# Nanobody substitutions against a glutaredoxin family protein

The target is a glutaredoxin family protein from a Planctomycetota bacterium, possibly a single domain of it. The site considered here combines a helical stretch with neighbouring strands and a loop.

Target sequence: MKVLLYTRRGCHLCERVEEMLAFHAPTAVTMDVGTSPDLEHLFGTRVPVLEVNGRIAAEGQIDEQELLWHLGRPGTGAPTETKT

The binder is a nanobody of 125 residues, and its starting form has no reliably modelled position on the target.

Starting design: EVQLVESGGGLVEAGGSLRLSCVASGLTSDHNIMAWFRQVPGQEREFVSHIESNGRKKYYADSVKGRFTISRDNAKNAMYLQMNELKPDDTAVYYCAALSTDWGYSGTVTLQMFWGQGTQVTVSS

Predicted structure:
């Protein structure tokens, strides 16, 4: 499983997702969008942006239940909302 | 080799419409973000719009909201920009761009930004 998080220094929402990934997917890669003007332009207002297996899975406010759903964890709290 | 080829530029009167196309070839990832940028000579390149790989999330610069519509046809590896209510200030070279995420064998990640050659849009009063 290939997990990438686009993040920014000083972003509180990003810090929360980074902490959750450190627990649940410690091999996940983080990419600081501040290192590239092109990444800043594409993602700078959207961080944190979660990519799983090459697809953007979630962004912005990502709670632990949604994160675990995208990580495919068995028996975890899959989202119960009506969204798909 | 990755190639992005823009088409659909030209000369149009103010208030008119144009549809830009960008056809991508050689992309090794099925999951990328495609974007339009524009540049007036002597100025920095300006973001116009971008669309994610599944076509669901679309983003626009404030200067084009309500007038431009970005869309994507993944079966054709193509991206489009419908430009309506064109103004002389929209005159620029329009560039197609793609951001690709490539994973290596050991979990190494490479991000690459690809650019087309540009297509000229000229809006006359």

All structures and binding verdicts here come from computation, with no experimental measurement behind them. Numbering runs sequentially along each chain, without an antibody scheme. Each step makes two binder substitutions in the current lead, the best design so far.

## Step 1: tyrosine 59 to leucine, leucine 111 to lysine

Q: These residues, in CDR2 and CDR3, have no established contacts. Is the variant predicted to bind more tightly than the starting design?

A: No, less tightly. It trades away an aromatic ring and adds a charge, but without a dependable model of the complex the cause is unclear.

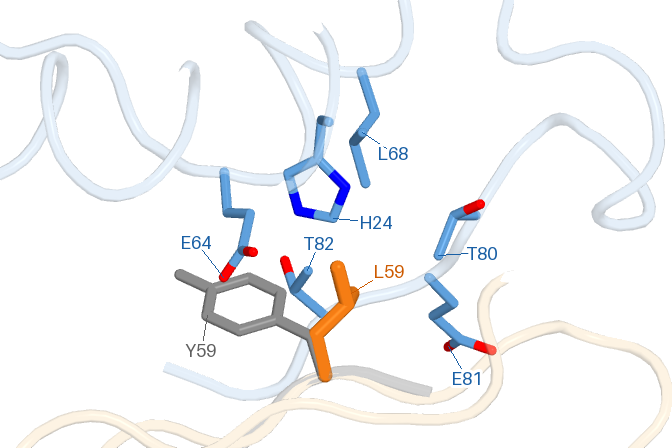
Position 59 changes from tyrosine (old side chain, gray) to leucine (new, orange), shown with target residues (blue) including His24, Glu64 and Leu68. Each close-up shows one of several predicted models, with close polar atoms joined by dashes; a bond that most other predictions lack is treated as absent in the text.

## Step 2: leucine 99 to arginine, glycine 107 to isoleucine

Q: Neither CDR3 residue has a known partner. What verdict does the prediction give this pair?

A: Unfavourable; modelled binding goes down. The variant's placement remains uncertain, so no contact explains the drop.

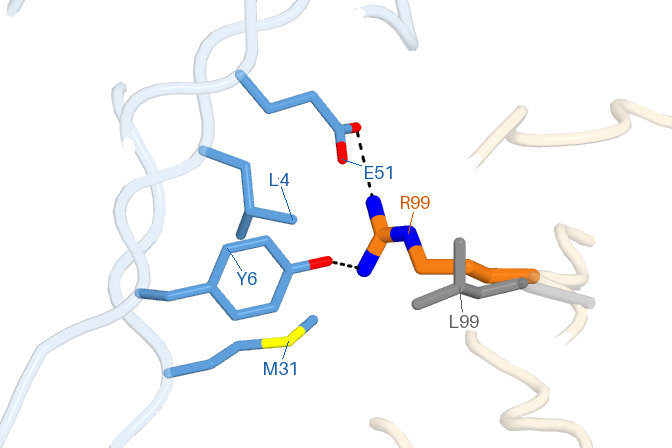
Leucine 99 to arginine, with target Leu4, Tyr6, Met31 and Glu51.

## Step 3: tyrosine 59 to threonine, leucine 111 to phenylalanine

Q: With the original residues' contacts still unknown, what is the expected effect?

A: It is expected to diminish binding. One side chain shrinks and the other grows, and no credible complex emerges to show which matters.

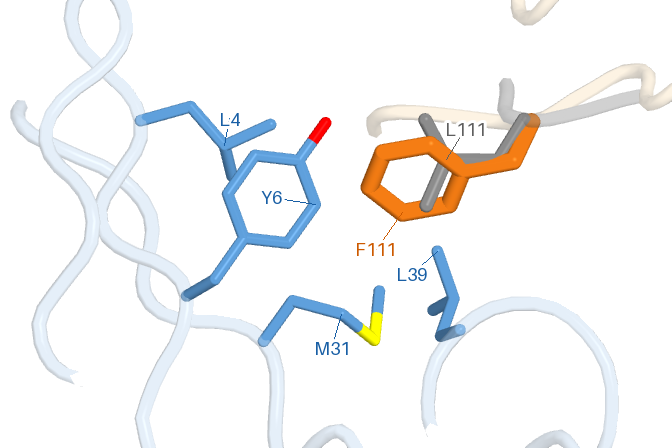
Leucine 111 to phenylalanine, with target Leu4, Tyr6, Met31 and Leu39.

## Step 4: lysine 57 to arginine, tyrosine 59 to phenylalanine

Q: Neither CDR2 residue has defined contacts. If these were the only differences, would predicted binding stay the same?

A: Yes, about the same. Binder Arg57 hydrogen-bonds to the backbone of target Ala57, and binder Phe59 lies against target Arg46 and Glu59. Both substitutions are conservative, which may explain the tie. The starting design remains the current lead.

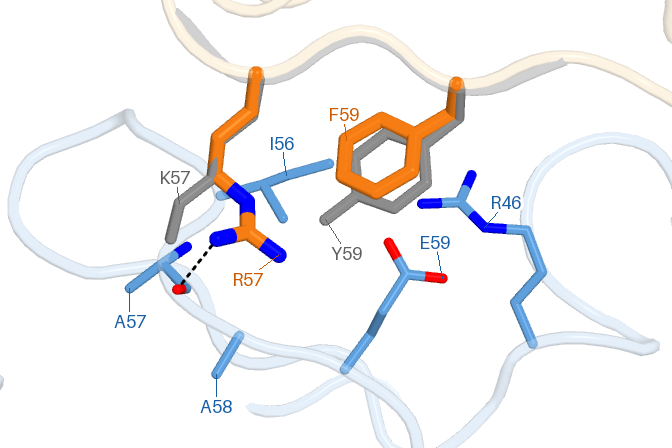
Lysine 57 to arginine and tyrosine 59 to phenylalanine, with target Arg46, Ile56, Ala57 and Glu59.

## Step 5: histidine 31 to tyrosine, tryptophan 103 to aspartate

Q: These CDR1 and CDR3 residues have no assigned partners. Can the variant out-bind the current lead in the model?

A: No, it falls short. Replacing a broad ring with a small acid removes much nonpolar surface, though the unresolved complex cannot confirm that as the cause.

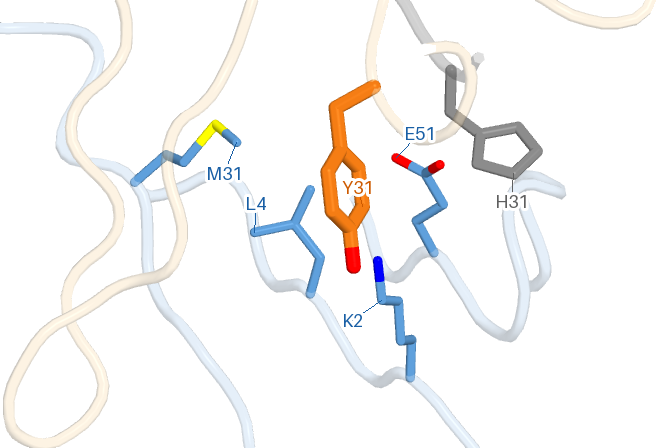
Histidine 31 to tyrosine, with target Lys2, Leu4, Met31 and Glu51.

## Step 6: leucine 99 to glutamate, valine 109 to alanine

Q: What these CDR3 residues touch is undetermined. Is the variant predicted to bind less or more avidly?

A: Less avidly, and it finds no settled position. Both charges tried at 99 accompany a decline, hinting at a nonpolar preference, although each comes with another substitution.

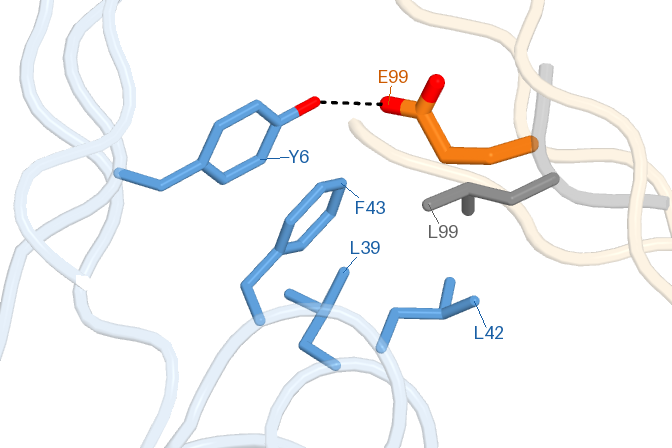
Leucine 99 to glutamate, with target Tyr6, Leu39, Leu42 and Phe43.

## Step 7: aspartate 30 to serine, histidine 31 to isoleucine

Q: These CDR1 neighbours have no established contacts. Is the variant predicted to bind more tightly than the current lead?

A: Yes, more tightly, and it becomes the current lead. Neither new residue touches the target consistently, so direct contacts do not explain the gain. An effect on loop shape is possible.

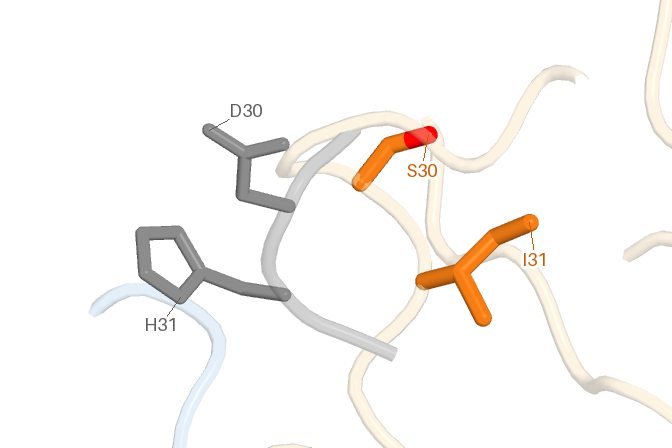
Aspartate 30 to serine and histidine 31 to isoleucine, with no target residue near enough to draw.

## Step 8: asparagine 32 to valine, leucine 111 to isoleucine

Q: In CDR1, Asn32 rests against target Gly54 and hydrogen-bonds to its backbone, while Leu111 meets target Met31 and Leu39. What is the computed verdict?

A: Favourable; predicted binding goes up, and both substitutions are kept. Val32 gives up the hydrogen bond and lies against target Glu51 and Gly54, while Ile111 meets target Leu4 and Met31. These compact, branched side chains may fit the strand surface better, but their contributions cannot be separated.

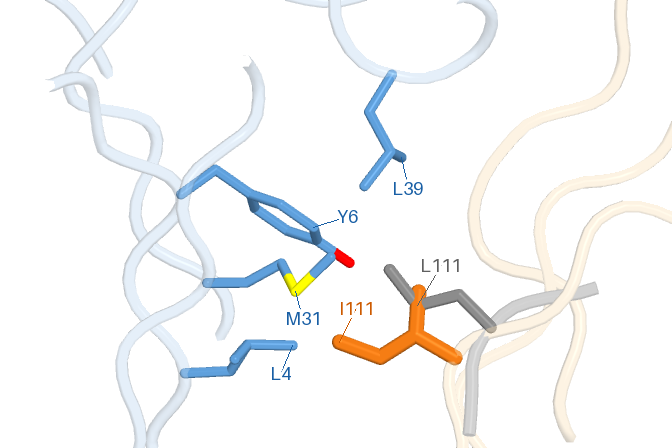
Leucine 111 to isoleucine, with target Leu4, Tyr6, Met31 and Leu39.

## Step 9: valine 32 to tyrosine, isoleucine 111 to lysine

Q: Val32 contacts target Glu51 and Gly54, and Ile111 contacts target Leu4 and Met31. What effect is expected?

A: Binding is expected to diminish greatly, and the model no longer places the binder reliably. Tyrosine may crowd the target's loop, while lysine would bring a charge to a hydrophobic patch. Either could be responsible.

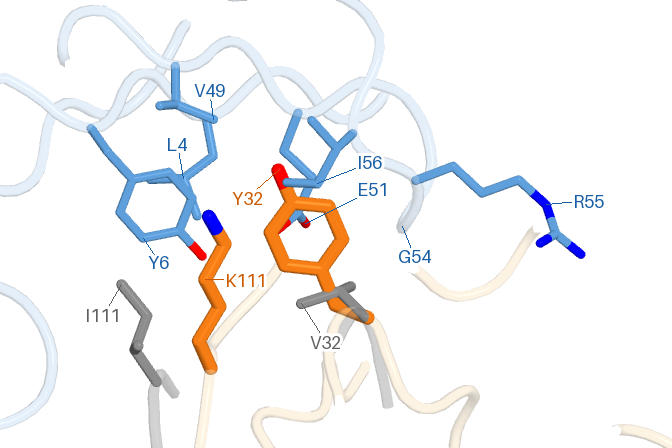
Isoleucine 111 to lysine and valine 32 to tyrosine, with target Leu4, Tyr6, Glu51 and Gly54.

## Step 10: isoleucine 33 to phenylalanine, tryptophan 103 to tyrosine

Q: Ile33 in CDR1 sits against target Phe43, and Trp103 spans target Lys2, Val3, Leu4 and Val29. Would predicted binding remain the same?

A: No, it would decrease sharply, leaving no well-defined complex. Phenylalanine may be too bulky beside target Phe43, and tyrosine may cover the strands less fully than tryptophan's double ring.

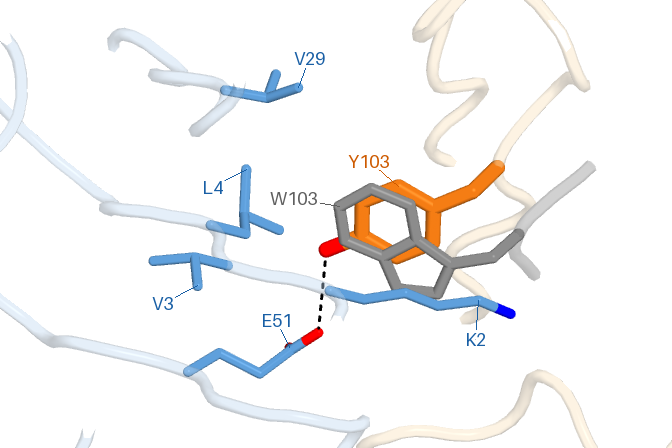
Tryptophan 103 to tyrosine, with target Lys2, Val3, Leu4, Val29 and Glu51.

## Step 11: glycine 107 to tyrosine, valine 109 to proline

Q: Gly107 only grazes target Val29, while Val109 rests on it. Can the variant out-bind the current lead in the model?

A: No, it roughly ties and is not kept. Pro109 preserves the nonpolar contact, and Tyr107 still just brushes target Val29. The added ring apparently finds little to engage.

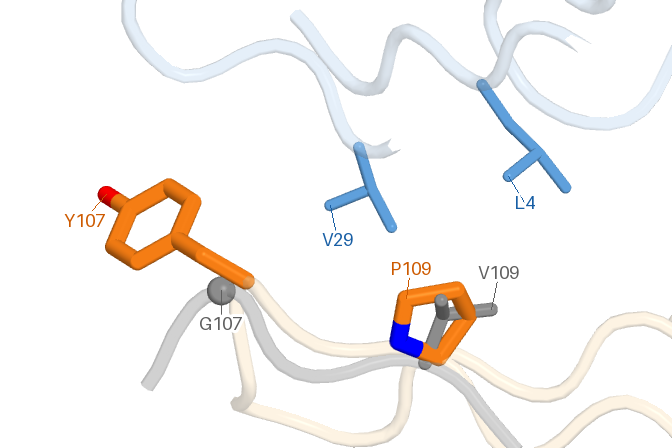
Valine 109 to proline and glycine 107 to tyrosine, with target Leu4 and Val29.

## Step 12: glutamate 52 to phenylalanine, threonine 101 to isoleucine

Q: Glu52 in CDR2 forms a salt bridge with target Arg46 and touches target Ile56. Thr101 in CDR3 rests on target Glu51 and hydrogen-bonds to it. Is predicted binding less or more avid?

A: Far less avid, and the binder's placement becomes uncertain. Neither replacement side chain can make those polar bonds, which probably leaves charged target groups without partners.

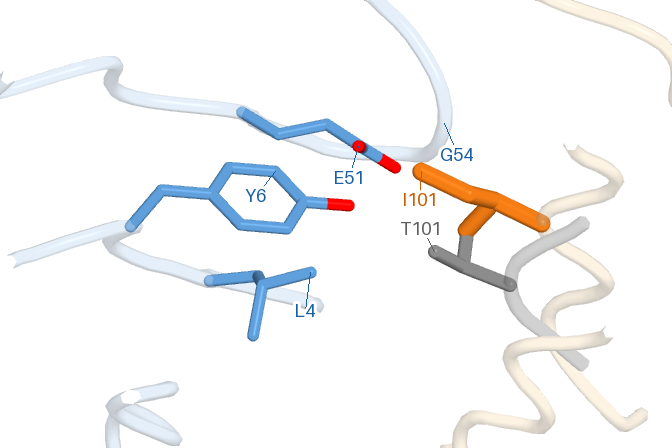
Threonine 101 to isoleucine, with target Leu4, Tyr6, Glu51 and Gly54.

## Step 13: serine 53 to isoleucine, glycine 55 to asparagine

Q: In CDR2, Ser53 skims target Arg55, and Gly55 has no lasting contact. Is the variant predicted to bind more tightly?

A: Yes, more tightly, making it the current lead. Asn55 hydrogen-bonds to the backbone of target Ile56, while Ile53 has no consistent partner at this stage. An amide suits an exposed strand backbone, so that bond is a plausible but unproven source of the gain.

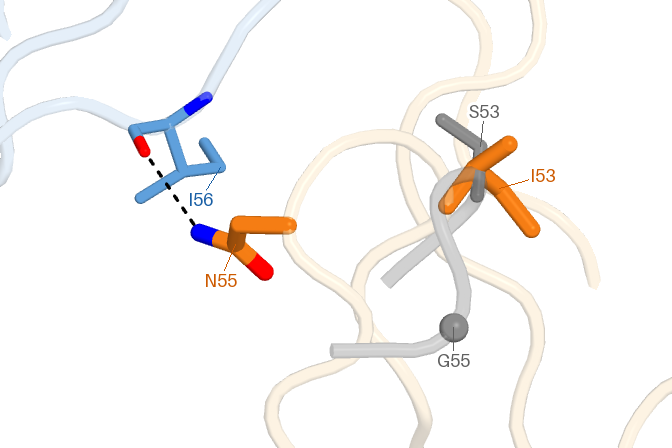
Glycine 55 to asparagine and serine 53 to isoleucine, with target Ile56.

## Step 14: tyrosine 59 to tryptophan, glycine 107 to serine

Q: Tyr59 lies against target Arg46 and hydrogen-bonds to it and to target Glu59. Gly107 grazes target Val29. What is the computed verdict?

A: Neutral; predicted binding is about flat, and the current lead stays. Trp59 contacts both target residues without the hydrogen bonds, and Ser107 brushes target Thr27 and Val29. The larger ring may compensate for the missing bonds.

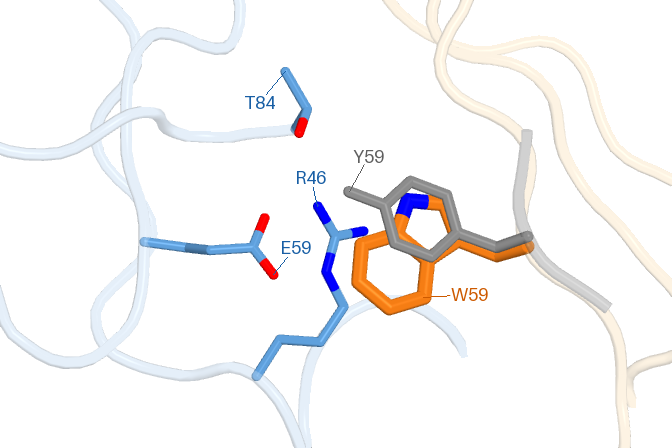
Tyrosine 59 to tryptophan, with target Arg46, Glu59 and Thr84.

## Step 15: isoleucine 33 to valine, glutamate 52 to lysine

Q: Ile33 touches target Phe43. Glu52 pairs with target Arg46 and touches target Ile56, but sits near the like-charged target Glu59. What effect is expected?

A: It is expected to diminish binding. Val33 still reaches target Phe43, and Lys52 keeps the Ile56 contact while forming a salt bridge with target Glu59 instead. Binder Tyr59 loses both hydrogen bonds.

Elsewhere, binder Trp103 gains a hydrogen bond to target Glu51, and binder Val32 and Ile111 reach target Ile56 and Tyr6, respectively. The original bonds around target Arg46 seem worth more, though the smaller valine may also contribute.

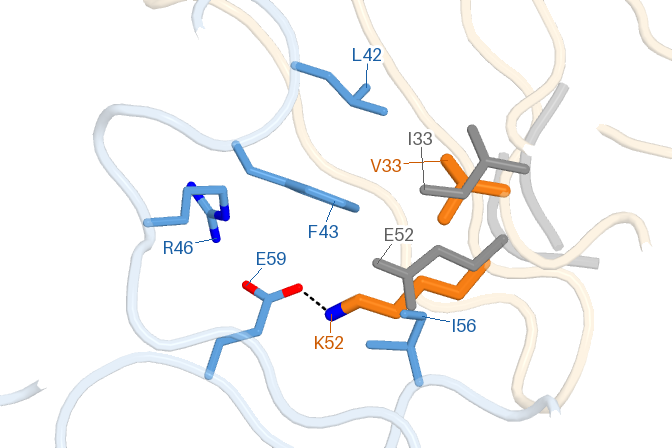
Glutamate 52 to lysine and isoleucine 33 to valine, with target Phe43, Arg46, Ile56 and Glu59.

## Step 16: tyrosine 59 to leucine, isoleucine 111 to leucine

Q: Tyr59 hydrogen-bonds to target Arg46 and Glu59, and Ile111 now contacts target Leu4, Met31 and Leu39. Would predicted binding remain the same?

A: No, it would decrease. Leu59 touches target Arg46 without hydrogen bonding, and binder His50 loses contact with target Leu42. Leu111 keeps the existing contacts and adds target Tyr6. Since phenylalanine and tryptophan at 59 accompany ties, losing the ring is a plausible cause, although this also reverses one substitution from step 8.

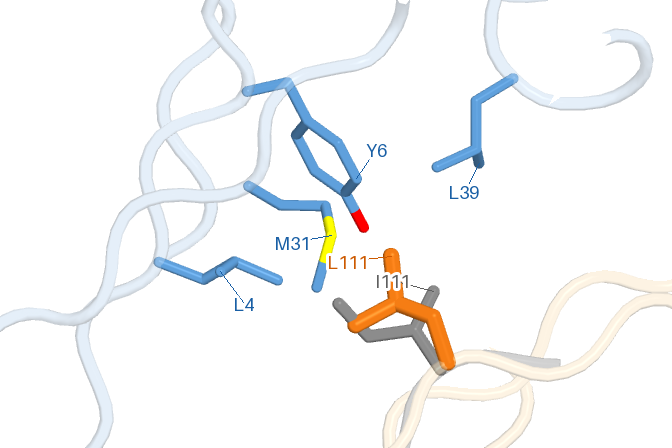
Isoleucine 111 to leucine, with target Leu4, Tyr6, Met31 and Leu39.

## Step 17: asparagine 54 to glycine, lysine 58 to threonine

Q: In CDR2, Asn54 hydrogen-bonds to the backbone of target Gly54 and rests on target Arg55, while Lys58 has no regular partner. Can the variant out-bind the current lead in the model?

A: Yes, it can, and both substitutions are kept. The new glycine only grazes target Arg55, and Thr58 makes no stable contact. Binder Val32, however, regains contact with target Glu51 and reaches target Ile56. Glycine may let the loops settle closer, but the substituted residues' own contacts do not explain the gain.

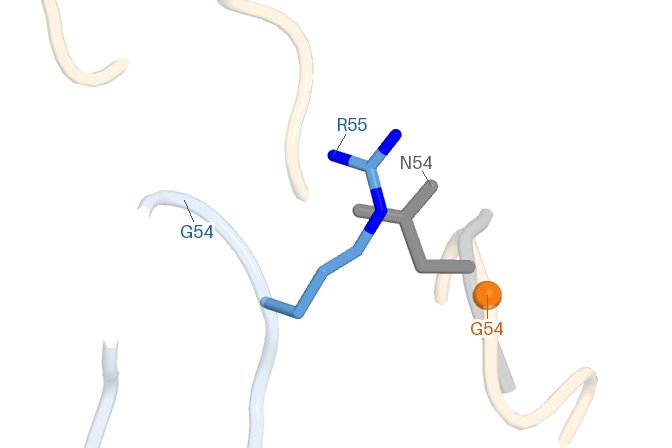
Asparagine 54 to glycine, with target Gly54 and Arg55.

## The final design

The step 17 variant is the best overall, carrying the substitutions from steps 7, 8, 13 and 17. It is predicted to bind far better than the start, with a confidently modelled interface.

Final design: EVQLVESGGGLVEAGGSLRLSCVASGLTSSIVIMAWFRQVPGQEREFVSHIEIGNRKTYYADSVKGRFTISRDNAKNAMYLQMNELKPDDTAVYYCAALSTDWGYSGTVTIQMFWGQGTQVTVSS

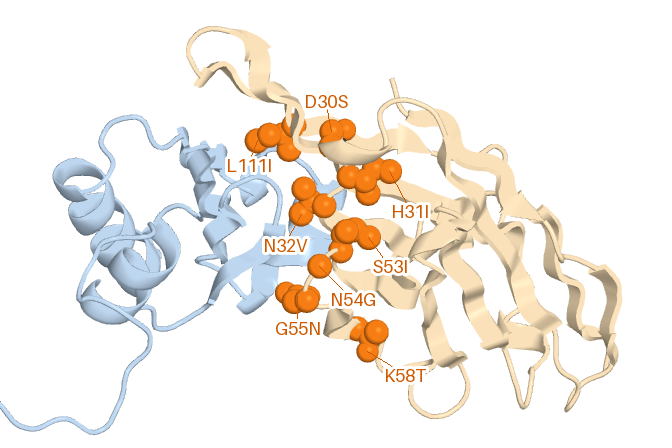
The whole final complex, with the target pale blue, the binder pale orange and side chains that differ from the start as orange spheres.

## What this target wants from a binder

The predictions favour broad nonpolar coverage. On the target's strands, binder Trp103 spans Lys2, Val3, Leu4 and Val29, binder Val109 adds to the Val29 contact, and binder Ile111 meets Leu4 and Met31. Compact binder Val32 fits against target Glu51, Gly54 and Ile56, and binder Ile53 now rests on target Arg55.

On the helical stretch, binder Ile33 and Leu99 cover target Phe43, with Leu99 also reaching target Leu39 and Leu42. Binder Met113 and the framework aromatics Phe37, Phe47 and Trp115 together cover target Asp38, His41 and Leu42, although no step tests them.

The models also favour matched polar partners: an acid at binder 52 for target Arg46, a hydroxyl at binder 101 for target Glu51, and an amide at binder 55 for the target Ile56 backbone. Binder His50 and Tyr59 also hydrogen-bond to target Arg46, though at 59 an aromatic ring appears more important than the hydroxyl.

The predictions argue against charges at binder 99 or 111, bulky rings at 32 or 33, smaller residues at 103, nonaromatic residues at 59, and loss of the polar groups at 52 and 101. Because every step pairs two substitutions, each of these preferences remains an inference.